Nanobody design against a Sebaldella biotin ligase

How can a nanobody grip a surface where greasy side chains lie among charged and polar ones, many of them in loops? This site on biotin/acetyl-CoA-carboxylase ligase from Sebaldella poses that problem: covering nonpolar atoms favors binding, but polar groups that lose their water need new partners. All structures and binding effects here come from computer modelling, not from measurement.

Target: MRIEHLELTDSTNEVLKRKRHKQEYDIVYADNQTASKGRRGNKWISDKGAALFSFLVKDNDYGEKTSLLVGYAVYKILDGILESDKLTFKWPNDIHYNGRKISGILIEKCEDFLIVGIGINVNNTDFGVYGETALSLKLITGKEYDVKNIIVKTVEETKQRLEKIAEEWEAVIDFLNEKHSLNNKLVENNQKEQYEVIKINYDGSLKVKKDGEKNYTDIYSDEIKGIKIKN

Starting nanobody: EVQLVESGGGQVETGGSLRLSCQASGSVSSIYLMAWFRQRPGKEREFVATIFTKSGDATYGSSVKGRFTISRDNAKSTVYLQMNSLKPEDTAVYYCYAASTEGESWGQGTQVTVSS

Residues are numbered sequentially along each chain, not by an antibody scheme. Every change is in the binder, and each design is built on and compared with the running best, initially the starting nanobody.

1. Q: What does Y97N do in CDR3? A: It is predicted to be severely damaging. Tyr97 packs against the target's Glu7 and Leu8 and hydrogen-bonds to the Leu8 backbone. Asparagine is probably too short to do both jobs, and the model finds no reliable way to place the variant.

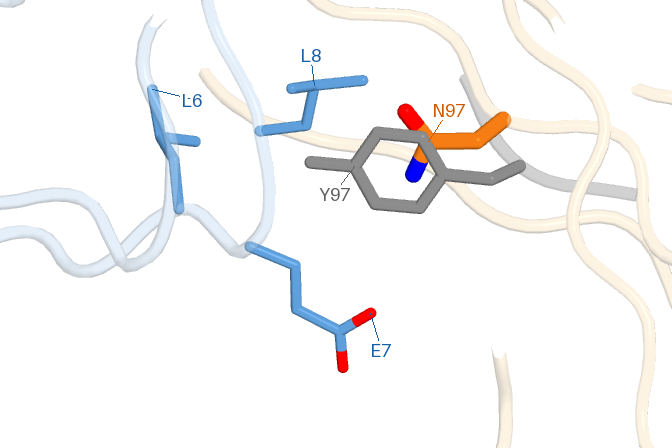
Y97N beside target Leu6, Glu7 and Leu8, with the old side chain gray, the new one orange and target residues blue. Here and below, any dashes link polar atoms that lie close in one sampled model; only those that persist from model to model count as bonds in the text.

2. Q: How does G103E, also in CDR3, fare? A: The modelled interface deteriorates sharply, leaving the binding position uncertain. Gly103 only grazes the target's Glu4 and Leu6. Glutamate may crowd that spot, repel Glu4 or restrict a bend that glycine allows.

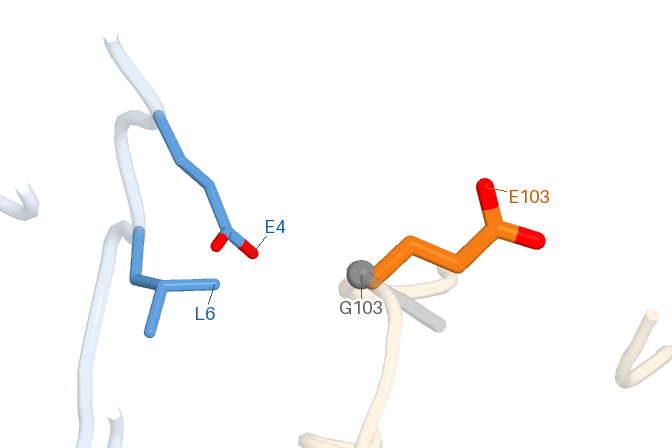
G103E near target Glu4 and Leu6.

3. Q: What happens with L33I+Y97G, in CDR1 and CDR3? A: This is a much poorer predicted binder, with no dependable pose. Leu33 rests on the target's Leu8 and Thr9, and Tyr97 also covers Leu8. Isoleucine branches closer to the backbone and glycine removes the ring entirely, but their effects cannot be separated.

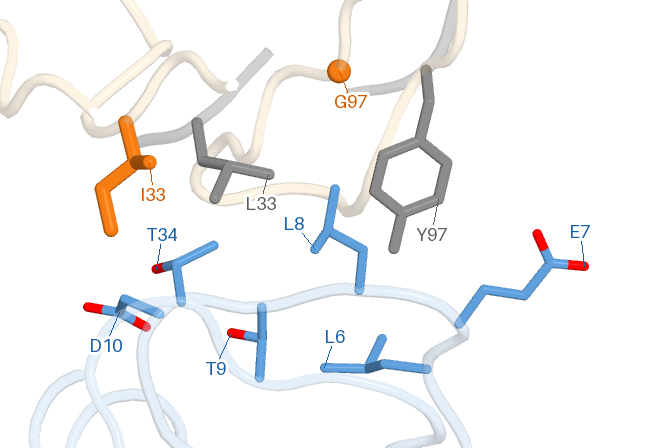
L33I+Y97G with target Leu6, Glu7, Leu8, Thr9, Asp10 and Thr34.

4. Q: How about L33F? A: The change is predicted to be highly damaging, and no convincing complex emerges. Phenylalanine is hydrophobic like leucine, but its broad ring may not fit against the target's Leu8 and Thr9.

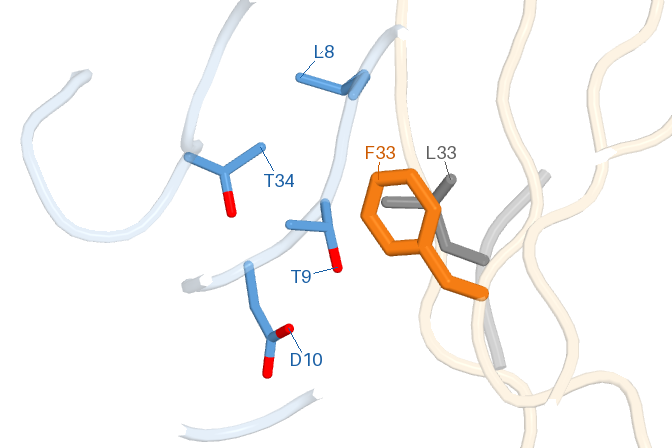
L33F beside target Leu8, Thr9, Asp10 and Thr34.

5. Q: What follows from E104H in CDR3? A: A far poorer predicted binder results, which the model cannot place with confidence. Glu104 lies against the target's Leu6 and hydrogen-bonds to the Glu7 backbone. A shorter, stiffer histidine may be unable to reproduce that arrangement.

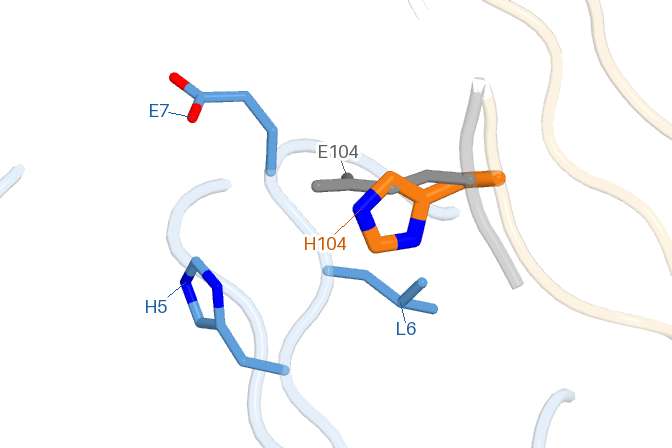
E104H laid onto the earlier pose, near target His5, Leu6 and Glu7.

6. Q: What is the effect of L33K? A: The modelled interface deteriorates badly, and no trustworthy pose remains. Lysine trades leucine's branched tip for a charge, which is probably costly to bury beside the target's Leu8.

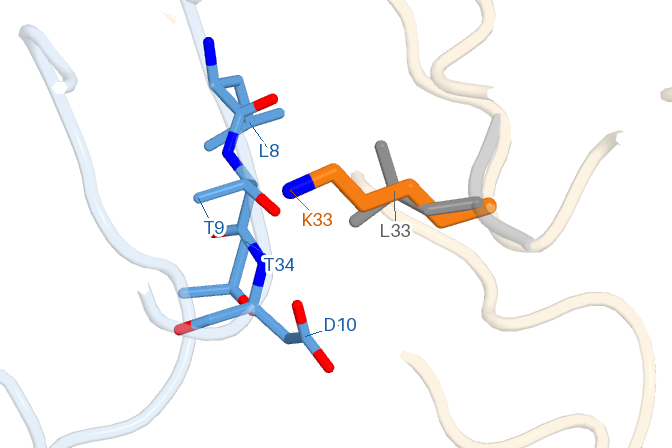
L33K laid onto the earlier pose, near target Leu8, Thr9, Asp10 and Thr34.

7. Q: What does D57S do in CDR2? A: It is predicted to be strongly advantageous and becomes the running best. Neither Asp57 nor Ser57 touches the target consistently, so contacts do not explain the gain. Removing a negative charge or altering the loop's shape might contribute.

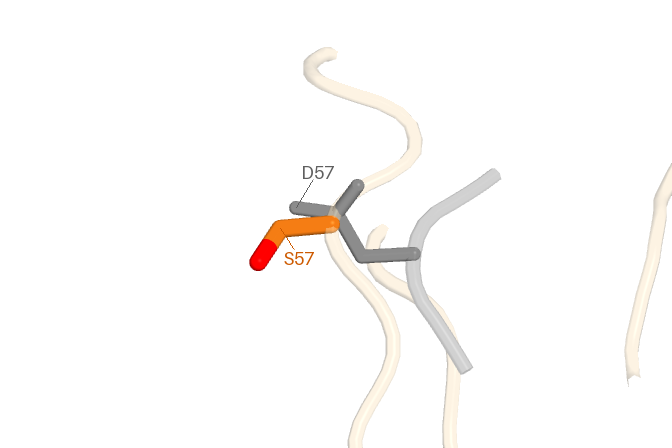
D57S, with no target residue close enough to draw.

8. Q: How does T59Q+A99V, in CDR2 and CDR3, compare? A: The modelled interface improves, and both changes join D57S in the running best. Thr59 packs on the target's Trp44, while the longer Gln59 also reaches Thr34. Ala99 just brushes the target's Leu8, whereas Val99 packs on Leu6. The binder's Thr101 loses its contact with target Arg18. Added packing plausibly outweighs that loss, though neither change can be credited alone.

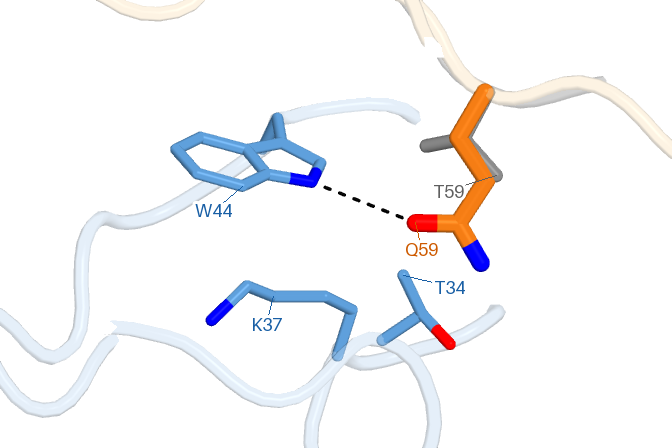
T59Q with target Thr34, Lys37 and Trp44.

9. Q: What comes of Y32Q in CDR1? A: It gives a poorer predicted binder. Gln32 keeps Tyr32's packing against the target's Arg18 but loses the hydrogen bond to Thr9. The rigid ring may hold a polar group in place better than a flexible chain can.

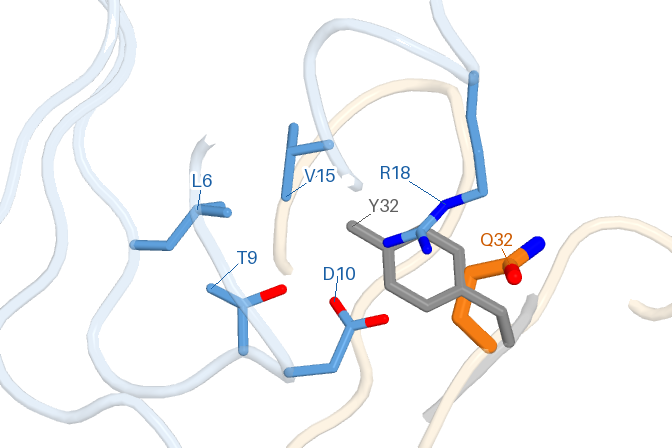
Y32Q among target Leu6, Thr9, Asp10, Val15 and Arg18.

10. Q: What about A35K, also in CDR1? A: This is predicted to be very damaging, with no credible pose. Ala35 makes only glancing contact with the target's Leu8, and the space probably cannot take a long, charged side chain.

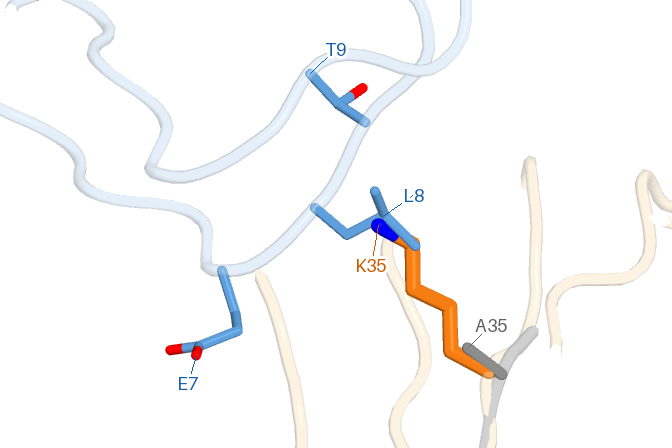
A35K laid onto the earlier pose, near target Glu7, Leu8 and Thr9.

11. Q: How does F52L in CDR2 turn out? A: It is a better predicted binder, and the running best now carries it. Phe52 packs against the target's Asp10 and Thr34, which Leu52 only skims. Less contact does not itself explain a gain, but a smaller side chain may let neighboring residues settle against this polar patch.

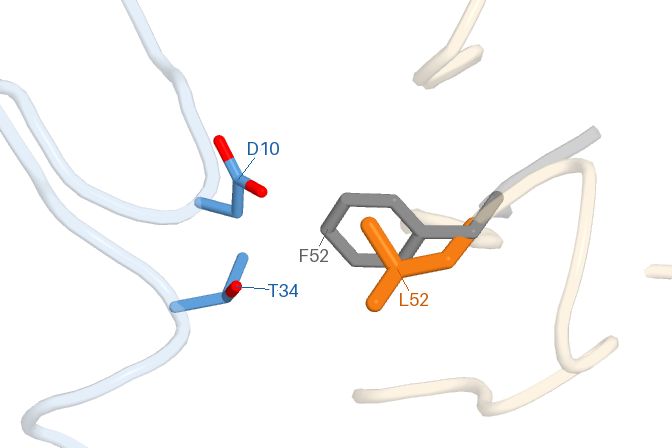
F52L beside target Asp10 and Thr34.

12. Q: What does Q59T+E104Q do? A: The modelled interface deteriorates. In the running best, Gln59 hydrogen-bonds to the target's Thr34 backbone and packs on Thr34, Lys37 and Trp44; threonine retains only Trp44. Gln104 keeps glutamate's contacts and adds a hydrogen bond to the target's His5 backbone. Elsewhere, binder Tyr32 loses its bond to Thr9, and binder Ser62 its bond to the Trp44 backbone. Shortening residue 59 is a plausible cause, but it is not isolated.

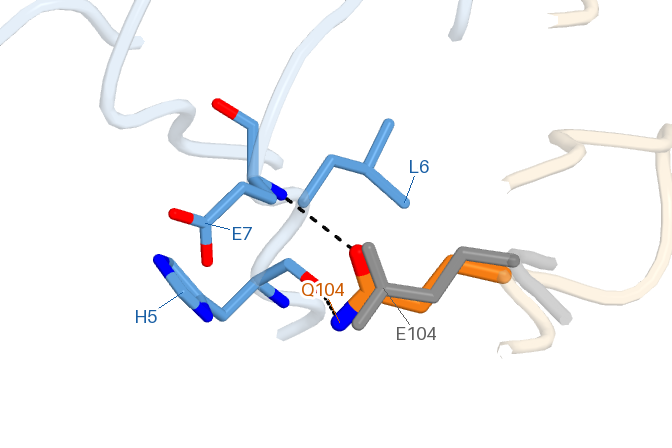
E104Q beside target His5, Leu6 and Glu7.

13. Q: What is the result of Y32F+Y97E? A: Together they are predicted to be severely damaging, and the pose becomes unreliable. Phe32 lacks the hydroxyl that probably bonds to the target's Thr9. Glu97 puts a negative charge near the target's Glu7, replacing a tyrosine that now bonds to the backbone of both Glu7 and Leu8. Either change could contribute.

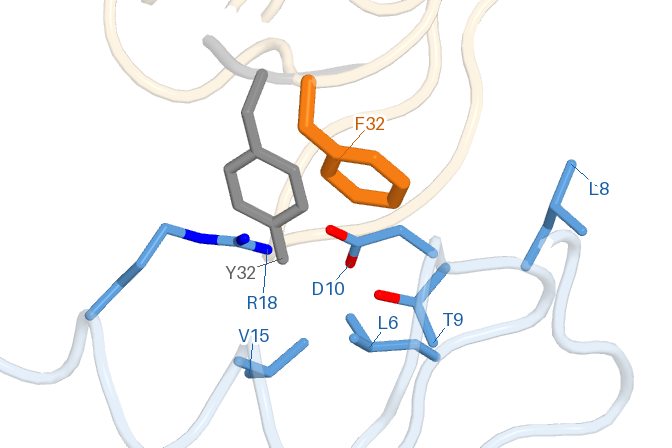
Y32F among target Leu6, Leu8, Thr9, Asp10, Val15 and Arg18.

14. Q: How does L33T fare? A: It is a poorer predicted binder. Leucine's packing on the target's Leu8 and Thr9 gives way to faint contact with Leu8 and Asp10, and binder Tyr32 loses its hydrogen bond to Thr9. With the earlier substitutions here, this suggests that leucine's size, shape and nonpolar character all matter.

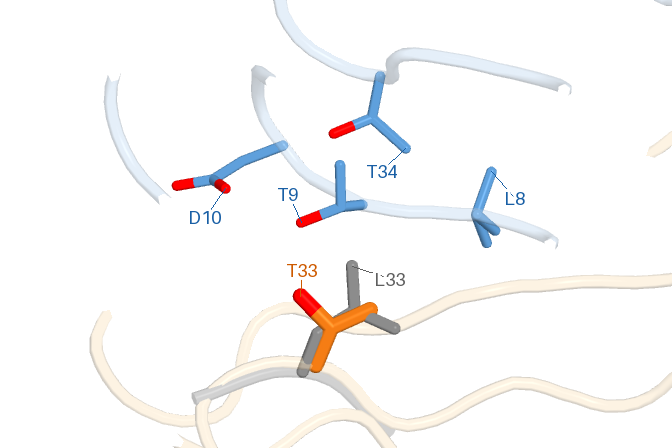
L33T beside target Leu8, Thr9, Asp10 and Thr34.

15. Q: What happens with T53L in CDR2? A: It is predicted to be tolerated, ranking about level with the running best, and is not kept. Neither side chain has a lasting contact with the target, so the extra hydrophobic surface appears to go unused.

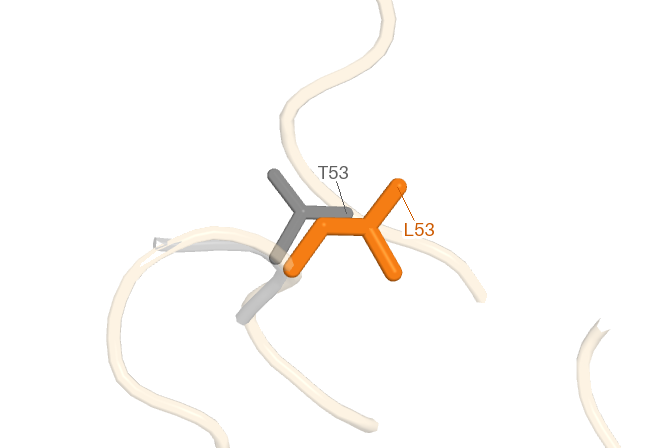
T53L, with no target residue close enough to draw.

16. Q: What does Q59Y do? A: The modelled interface is about as good as before, and Gln59 stays. Tyrosine still packs on the target's Thr34, Lys37 and Trp44, but the hydrogen bond to the Thr34 backbone disappears, as does binder Ser62's bond to Trp44. The ring may compensate, or reach may matter more than those bonds.

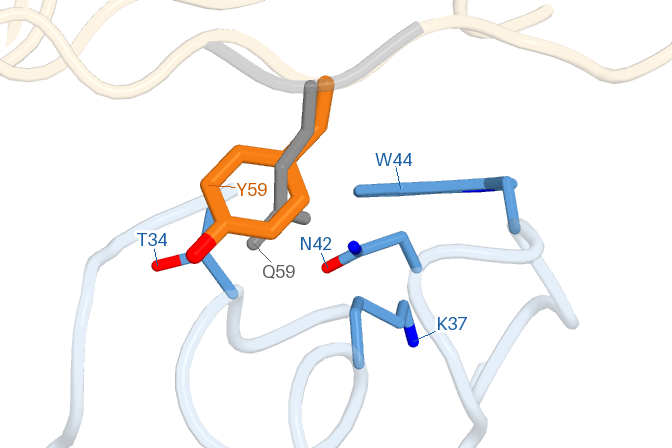
Q59Y with target Thr34, Lys37, Asn42 and Trp44.

The best design overall is F52L+D57S+T59Q+A99V, a far better predicted binder than the start, with a confidently modelled interface.

Final nanobody: EVQLVESGGGQVETGGSLRLSCQASGSVSSIYLMAWFRQRPGKEREFVATILTKSGSAQYGSSVKGRFTISRDNAKSTVYLQMNSLKPEDTAVYYCYAVSTEGESWGQGTQVTVSS

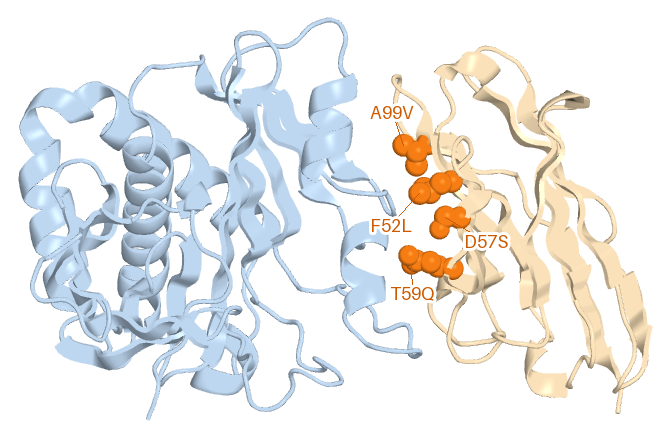
The final complex, with the target pale blue, the binder pale orange and side chains that differ from the start as orange spheres.

What does this target want from a binder? The predictions favor a close fit around its stretch from Leu6 to Thr9. The binder's Leu33, Phe37, Phe47, Thr50 and Tyr97 surround Leu8, while Tyr97 and Glu104 hydrogen-bond to the target backbone. Binder Val99 covers Leu6, Trp106 packs on Glu7, and Arg45 forms a salt bridge with Glu7. Of these, the results argue most clearly for keeping leucine at 33, tyrosine at 97 and a side chain with glutamate's reach at 104. Tyrosine is also favored at 32, where it bonds to Thr9.

In CDR2, the predictions favor leucine over phenylalanine at 52, serine over aspartate at 57, and a side chain at 59 long enough to span the target's Thr34, Lys37 and Trp44, such as glutamine or tyrosine. They argue against a bulky ring, a charge or a small polar residue at 33, and against large charged replacements for Ala35 and Gly103, whose light contacts do not imply spare room.